Student: The target is a Gp16 family phage-associated protein from Stenotrophomonas: MSKPVLKTAPQVREELDRQGISIAEFARTHNLDKRATWLVLSGRNKGRRGEAHKAAVVLGIKAGTVDPASN

The starting design is a 76-residue minibinder: EDYDFDEDSKELKEITEKIIDRVGRKLGLSEDEMYEYVYNLLDRFIKEEGITSVEELVEKLRDPNSPFYAILVKPN

Here is the predicted structure of the unmutated complex.
């Protein structure tokens, strides 16, 4: 079993585009804050903490854990 | 340029979301395009005004001389 490989923000944006899924829709589906998700994917937020960290981990850009109860 | 648009300021979130919504309606942009357009304008504004904190940005966006003021207060 190979481990998941981290993606870059441009790679994730390309994947969503190929699927016809907007960033807003992805965030809604995954219970993420839309603004934070967009800022992370645009490179304007580094995903260090809070909703931006959660989004970065769910997107596969950053390694880490997300506590479902922190929602 | 090294500041974060993180969620520690309720005022900044409210202001930016209002700007995004109103600009997007006017231009007919998709939600993703709205974010890109508005944040590119904000990046330029931040650089031109020499803004270094979230508090300063909120203050400047609410300034009556700001290019964003009319967007924030204009009726429908």
């Amino acid at each position: 079993m190979s481990k998941p490989v981290l993606k870059t923000a441009p790679q994730v944006r390309e994947e969503l585009d190929r699927q016809g899924i907007s960033i807003a829709e992805f965030a809604r589906t995954h219970n993420l804050d839309k603004r934070a998700t967009w800022l992370v994917l645009s490179g304007r937020n580094k995903g260090r903490r809070g909703e931006a960290h959660k989004a970065a981990v769910v997107l596969g850009i950053k390694a880490g854990t997300v506590d479902p109860a922190s929602n | 340029e090294d500041y974060d648009f993180d969620e520690d300021s309720k005022e900044l979130k409210e202001i930016t979301e209002k700007i995004i919504d109103r600009v997007g309606r006017k231009l007919g942009l998709s939600e993703d395009e709205m974010y890109e357009y508005v944040y590119n304008l904000l990046d330029r504004f931040i650089k031109e005004e020499g803004i270094t904190s979230v508090e300063e940005l909120v203050e400047k966006l609410r300034d009556p001389n700001s290019p964003f003021y009319a967007i924030l207060v204009k009726p429908n």

Where do they meet?

Tutor: The target site includes helical residues Ile23, Ala24, Arg28, Lys34, Arg35, Trp38 and Leu39, plus Ser22, Asp33 and Arg44 through Arg49 in loops. The binder faces it with its N-terminal loop and first two helices. Every structure here, and every gain, loss or tie, is a computed estimate rather than a measurement.

Student: Round one is D32A/Y35F/Y39F/D43M, in helix 2. Binder Asp32 touches target Ser22 and Ile23, both tyrosines touch target Arg35 and Trp38, and Asp43 pairs with target Arg44. Is an improvement predicted?

Tutor: No, a step backward. The variant has no reliable placement. Stripping so many polar groups may be responsible, but no swap can be singled out.

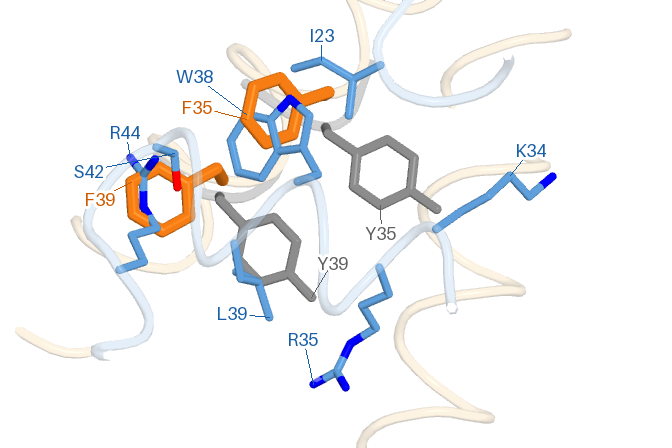
Y39F and Y35F on the earlier pose near target Arg35 and Trp38, with old side chains gray, new ones orange and target residues blue. Each close-up shows one of several predicted models, with close polar atoms joined by dashes; the discussion ignores those that don't recur across predictions.

Student: Binder Lys13 forms a salt bridge with target Asp33, and Tyr35 rests against target Arg35 and Trp38. Does K13I/Y35W make the binder less effective?

Tutor: Yes, by prediction, and its position becomes uncertain. Isoleucine cannot keep the bridge, and tryptophan may be too bulky.

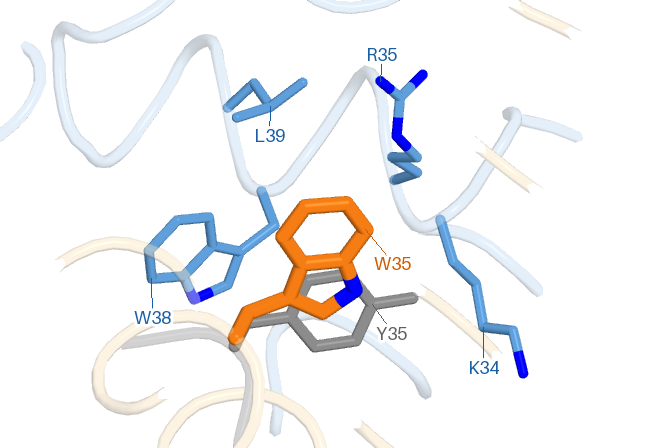
Y35W on the earlier pose, near target Arg35 and Trp38.

Student: Binder Phe5, in the loop, lies against target Leu39 and Arg44. Any benefit from F5Y?

Tutor: Yes, a predicted benefit, so it carries forward. Tyr5 keeps those contacts, and its backbone hydrogen-bonds to target Asn45. The added hydroxyl may therefore help indirectly, by settling the loop.

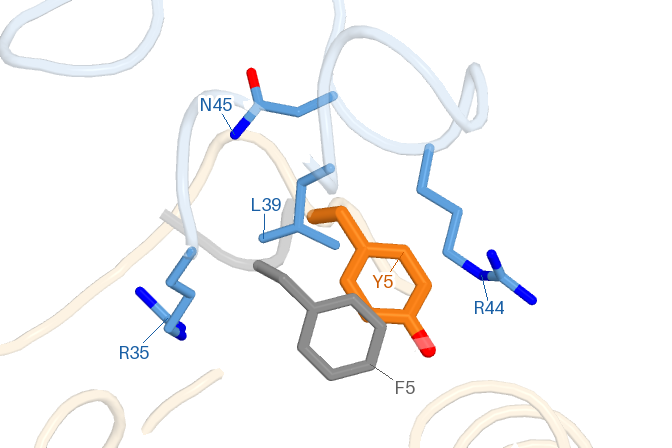
F5Y beside target Leu39, Arg44 and Asn45.

Student: Binder Asp6 hydrogen-bonds to the target backbone from Lys46 to Arg48, while Asp43 pairs with target Arg44. Which way, if any, would D6E/D43E move binding?

Tutor: Downward, in the prediction. Glu43 keeps its bridge, but Glu6 only grazes the target, and binder Tyr5 loses its backbone bond. The longer Glu6 probably fits the target loop less well.

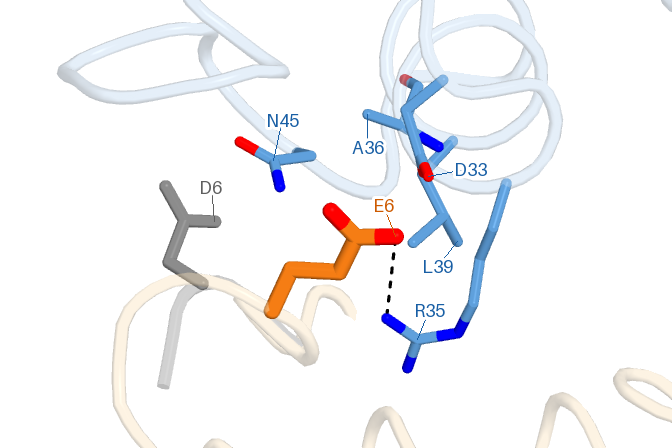
D6E near target Arg35 and Asn45, with the old binder laid onto the new pose.

Student: Binder Tyr39 hydrogen-bonds to target Arg35 and touches target Trp38, Leu39 and Arg44. Is Y39F alone predicted to beat the best design so far?

Tutor: No, it falls behind. The ring keeps its packing but loses the hydrogen bond, suggesting the hydroxyl is useful in this setting.

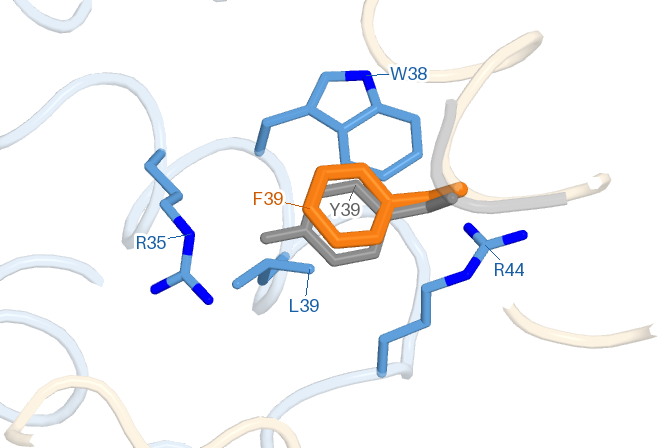
Y39F among target Arg35, Trp38, Leu39 and Arg44.

Student: Binder Glu1 has no lasting contact, and Thr16, in helix 1, hydrogen-bonds to target Arg35. Does E1S/T16Q weaken binding?

Tutor: No, predicted binding strengthens, and both swaps stay. Ser1 remains free and Gln16 bonds to the same arginine. Glutamine may reach it more comfortably, but the contacts don't explain the gain.

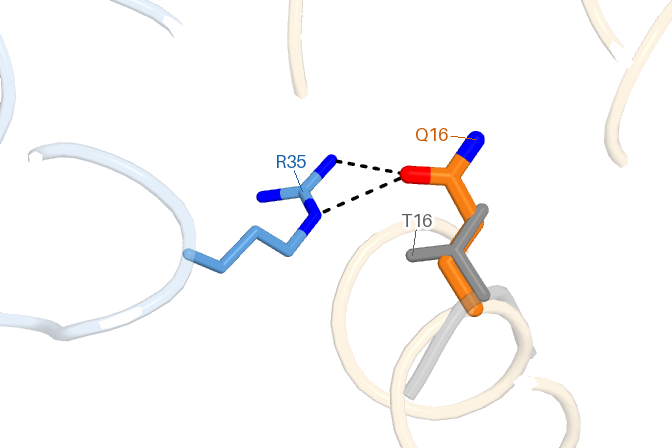
T16Q beside target Arg35.

Student: Any benefit from Y5F/M34K? Binder Tyr5 engages target Arg44 and Asn45, while Met34, in helix 2, has no regular partner.

Tutor: None, it's a large predicted liability. Phe5 touches target Leu39 and Arg44 without the backbone bond. Binder Asp6 also loses hydrogen bonds, and Glu31 its bridge to target Arg28. Undoing F5Y plausibly hurts, as might adding lysine near a positive site.

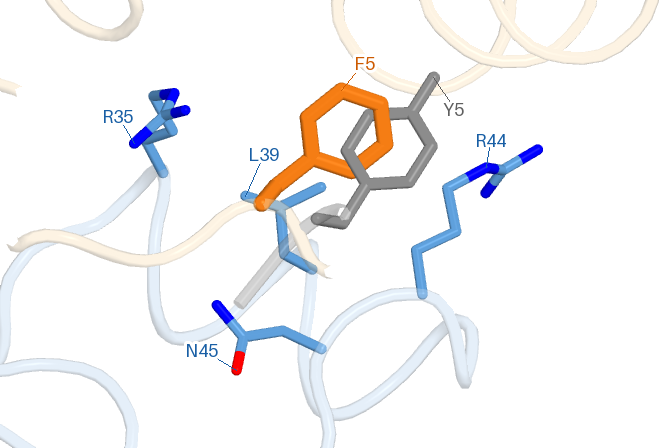
Y5F near target Leu39, Arg44 and Asn45.

Student: Where would E7D/K18R/E36K/Y39F take binding? Binder Glu7 pairs with target Arg49, Glu36 touches target Trp38, Tyr39 bonds to target Arg35, and binder Lys18 has no steady partner.

Tutor: Downward, as computed. Asp7 loses the bridge and Phe39 the hydrogen bond, while Lys36 still touches target Trp38. The charge reversal may also suit this basic surface poorly.

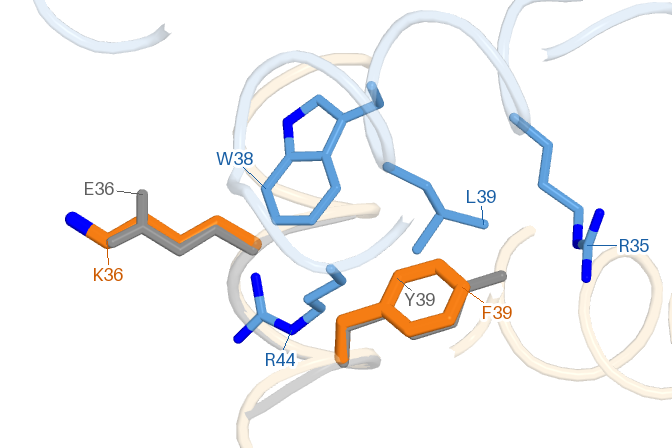
Y39F and E36K near target Arg35 and Trp38.

Student: Binder Phe45, in helix 2, makes no sustained target contact. Is F45L an improvement?

Tutor: No, a large predicted step backward. Leu45 stays off the target too, yet binder Asp6 loses contacts with target Lys46 and Gly47. Perhaps the ring supports the binder's fold, though the contacts cannot establish that.

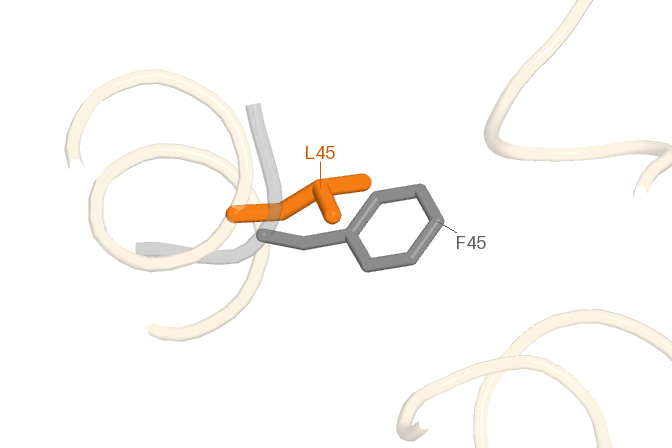
F45L, with no target residue close enough to draw.

Student: Does Y5L/L12R/Y35Q/N40W make it less effective? Binder Tyr5 and Asn40 engage target Arg44, Leu12 brushes target Arg35, and Tyr35 lies against target Lys34, Arg35 and Trp38.

Tutor: Yes, far less in the prediction, with no dependable pose. Losing aromatic packing and crowding the surface near target Arg44 are both possible causes.

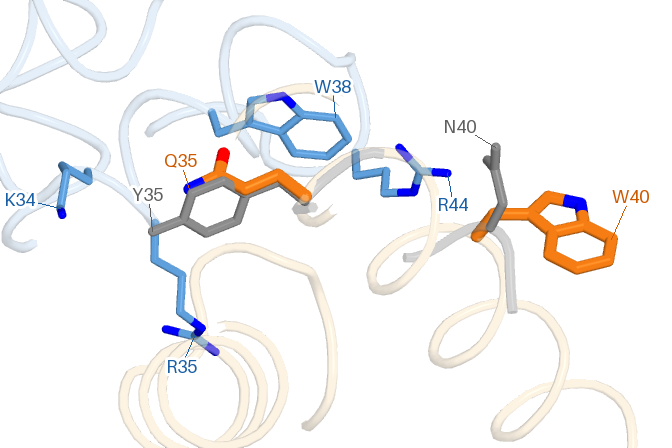
Y35Q and N40W on the earlier pose, near target Trp38 and Arg44.

Student: Binder Asp4, Asp8 and Lys13 pair with target Arg48, Arg35 and Asp33 respectively, and Glu36 touches target Trp38. Any gain from D4I/D8E/K13Y/E36F?

Tutor: None, predicted binding suffers badly. Tyr13 hydrogen-bonds to target Asp33 and Phe36 keeps the packing, but those salt bridges vanish. Added packing from binder Tyr3 and Tyr5 apparently cannot replace them.

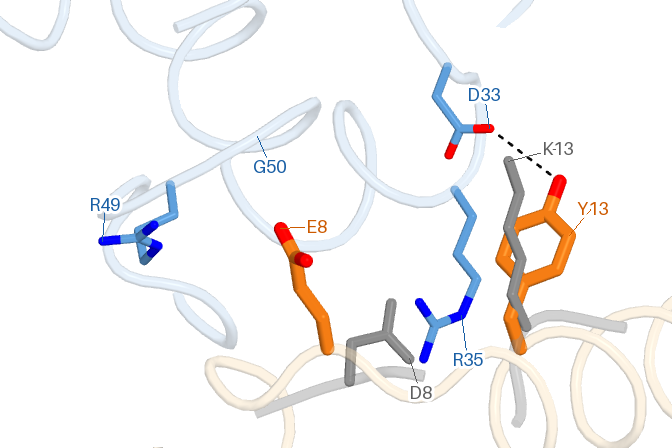
K13Y and D8E with target Asp33, Arg35 and Arg49.

Student: Binder Asp6 grips the target loop, Glu31 pairs with target Arg28 and Lys34, and binder Tyr35 and Tyr39 touch target Arg35 and Trp38. In what direction would D6E/E31L/Y35F/Y39F move binding?

Tutor: Steeply downward, as modelled. Glu6 keeps some backbone bonds but loses the bridge to target Arg48, Leu31 only touches target Ala24, and Phe39 lacks the hydrogen bond. The combined loss of polar contacts probably matters.

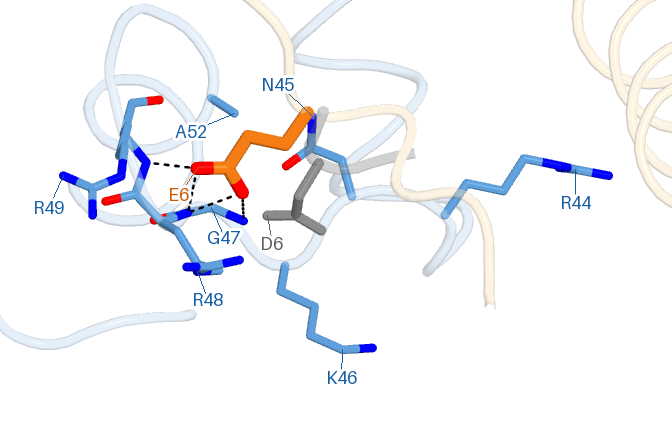
D6E beside target Asn45, Lys46, Gly47 and Arg48.

Student: Binder Asp2, in the loop, has no stable contact. Is D2P expected to improve on the best design so far?

Tutor: No, they are roughly equal, so it isn't kept. Pro2 is also free. Binder Tyr3 takes over Tyr5's contacts, and Asp4 trades its bridge for a bond to the backbone of target Lys46. These exchanges seem to cancel.

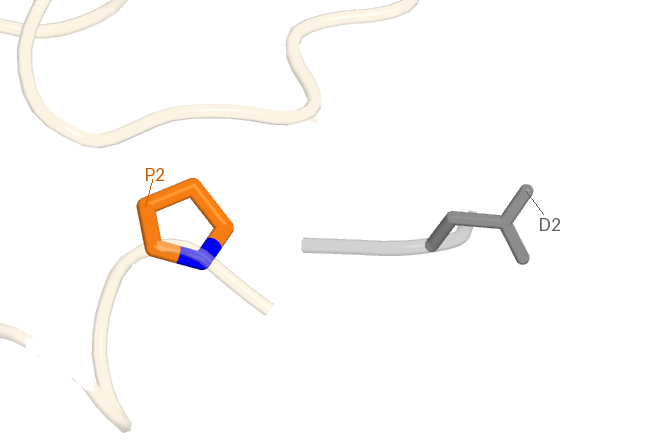
D2P, with the old binder laid onto the new pose and no target residue near enough to draw.

Student: Binder Asp6 holds target Asn45 through Arg48, and Glu36 touches target Trp38. Does D6L/E36R impair binding?

Tutor: Yes, severely by prediction, and no convincing arrangement emerges. Leucine cannot mimic aspartate's hydrogen bonds, and the positive site may repel the new arginine.

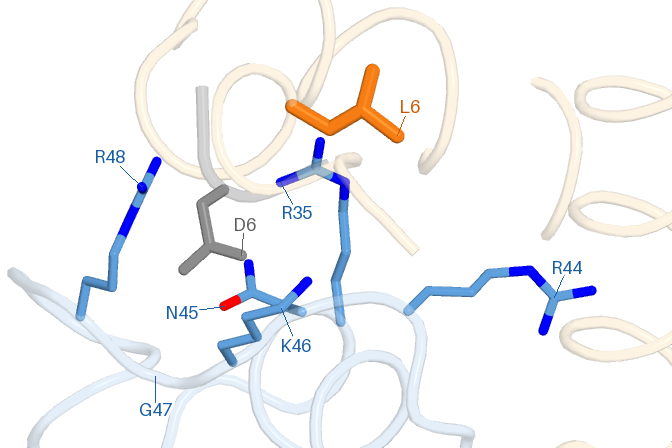
D6L on the earlier pose, near target Lys46, Gly47 and Arg48.

Student: Binder Asp4 pairs with target Arg48, and Lys13 with target Asp33. Any benefit from D4E/K13R?

Tutor: None, it's a predicted liability. Both bridges survive, but Arg13 brings its charge close to target Arg35, so repulsion may contribute.

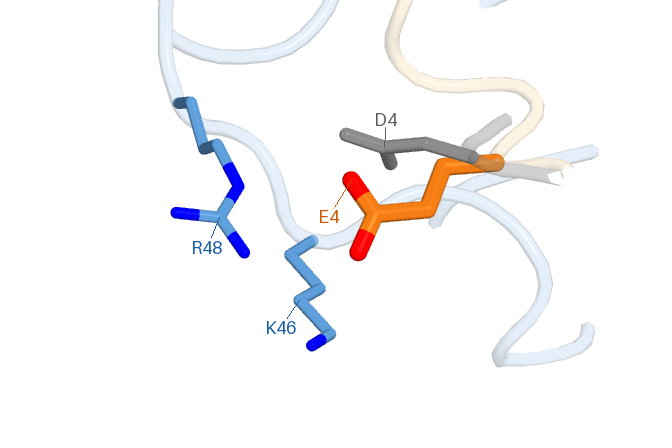
D4E near target Lys46 and Arg48.

Student: Binder Tyr39 bonds to target Arg35, and Asp43 pairs with target Arg44. Which way would Y39F/D43L shift binding?

Tutor: Far downward, as computed, leaving the pose unresolved. Y39F alone costs less in round five, which suggests the acid facing target Arg44 matters.

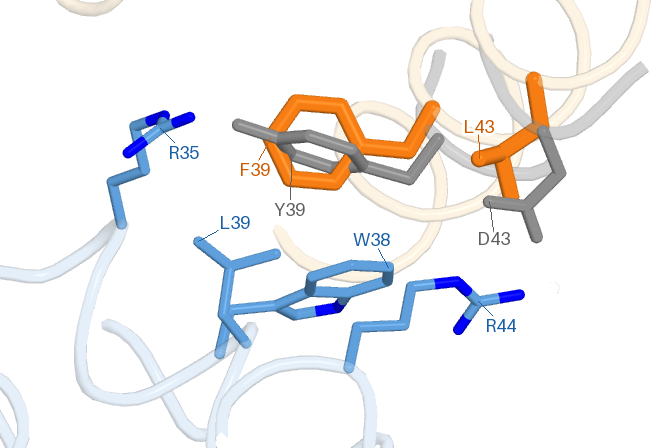
Y39F and D43L on the earlier pose, near target Arg35 and Arg44.

Student: Binder Glu7 pairs with target Arg49, and Ile20, in helix 1, has no steady partner. Binder Tyr39 and Asn40 hydrogen-bond to target Arg35 and Arg44 respectively. Is E7D/I20A/Y39F/N40D a predicted improvement?

Tutor: Yes, and all four swaps are kept. Asp7 retains the bridge this time, Ala20 stays off the target, Phe39 keeps only its packing, and Asp40 forms a salt bridge with target Arg44. That may outweigh the missing hydroxyl, but the credit belongs to the set.

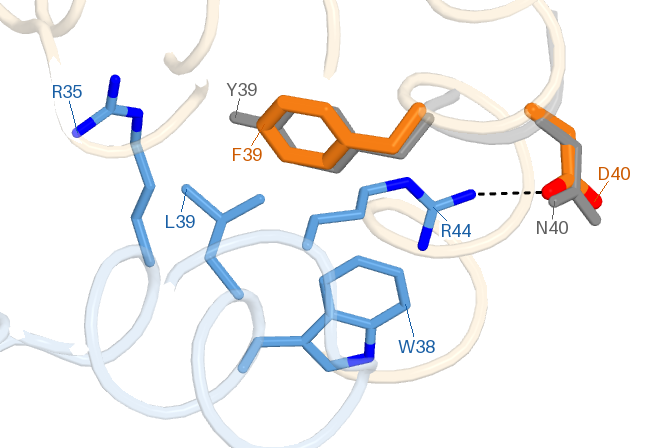
Y39F and N40D near target Arg35, Trp38 and Arg44.

Student: Which design is best overall?

Tutor: The one carrying E1S/F5Y/E7D/T16Q/I20A/Y39F/N40D, predicted to bind far better than the start, with a confidently modelled interface: SDYDYDDDSKELKEIQEKIADRVGRKLGLSEDEMYEYVFDLLDRFIKEEGITSVEELVEKLRDPNSPFYAILVKPN

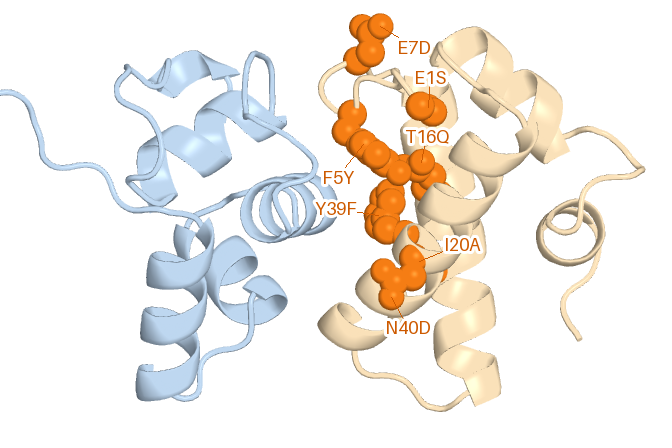
The final complex, with the target pale blue, the binder pale orange and changed side chains as orange spheres.

Student: What does this target want from a binder?

Tutor: The predictions favor acids around an aromatic center. In the binder's loop, they favor Tyr5 against target Arg44 and Asn45, the short Asp6 at target Lys46 and Arg48, and Asp7 and Asp8 facing target Arg49 and Arg35. In helix 1, Lys13 pairs with target Asp33, and Gln16 offers target Arg35 a hydrogen bond.

In helix 2, rings at 35 and 39 cover target Trp38. Around them, binder Glu31 meets target Arg28 and Lys34, Asp32 bonds to the target backbone at Ile23 and Ala24, and Asp40 and Asp43 share target Arg44.

The predictions disfavor replacing interface acids with hydrophobic or positive side chains, lengthening binder Asp6, or changing Lys13 or Tyr35, though that evidence comes from combined swaps. Single swaps argue against dropping the hydroxyl of binder Tyr39 with no other change, and against shrinking binder Phe45 to leucine, even though it makes no steady contact with the target.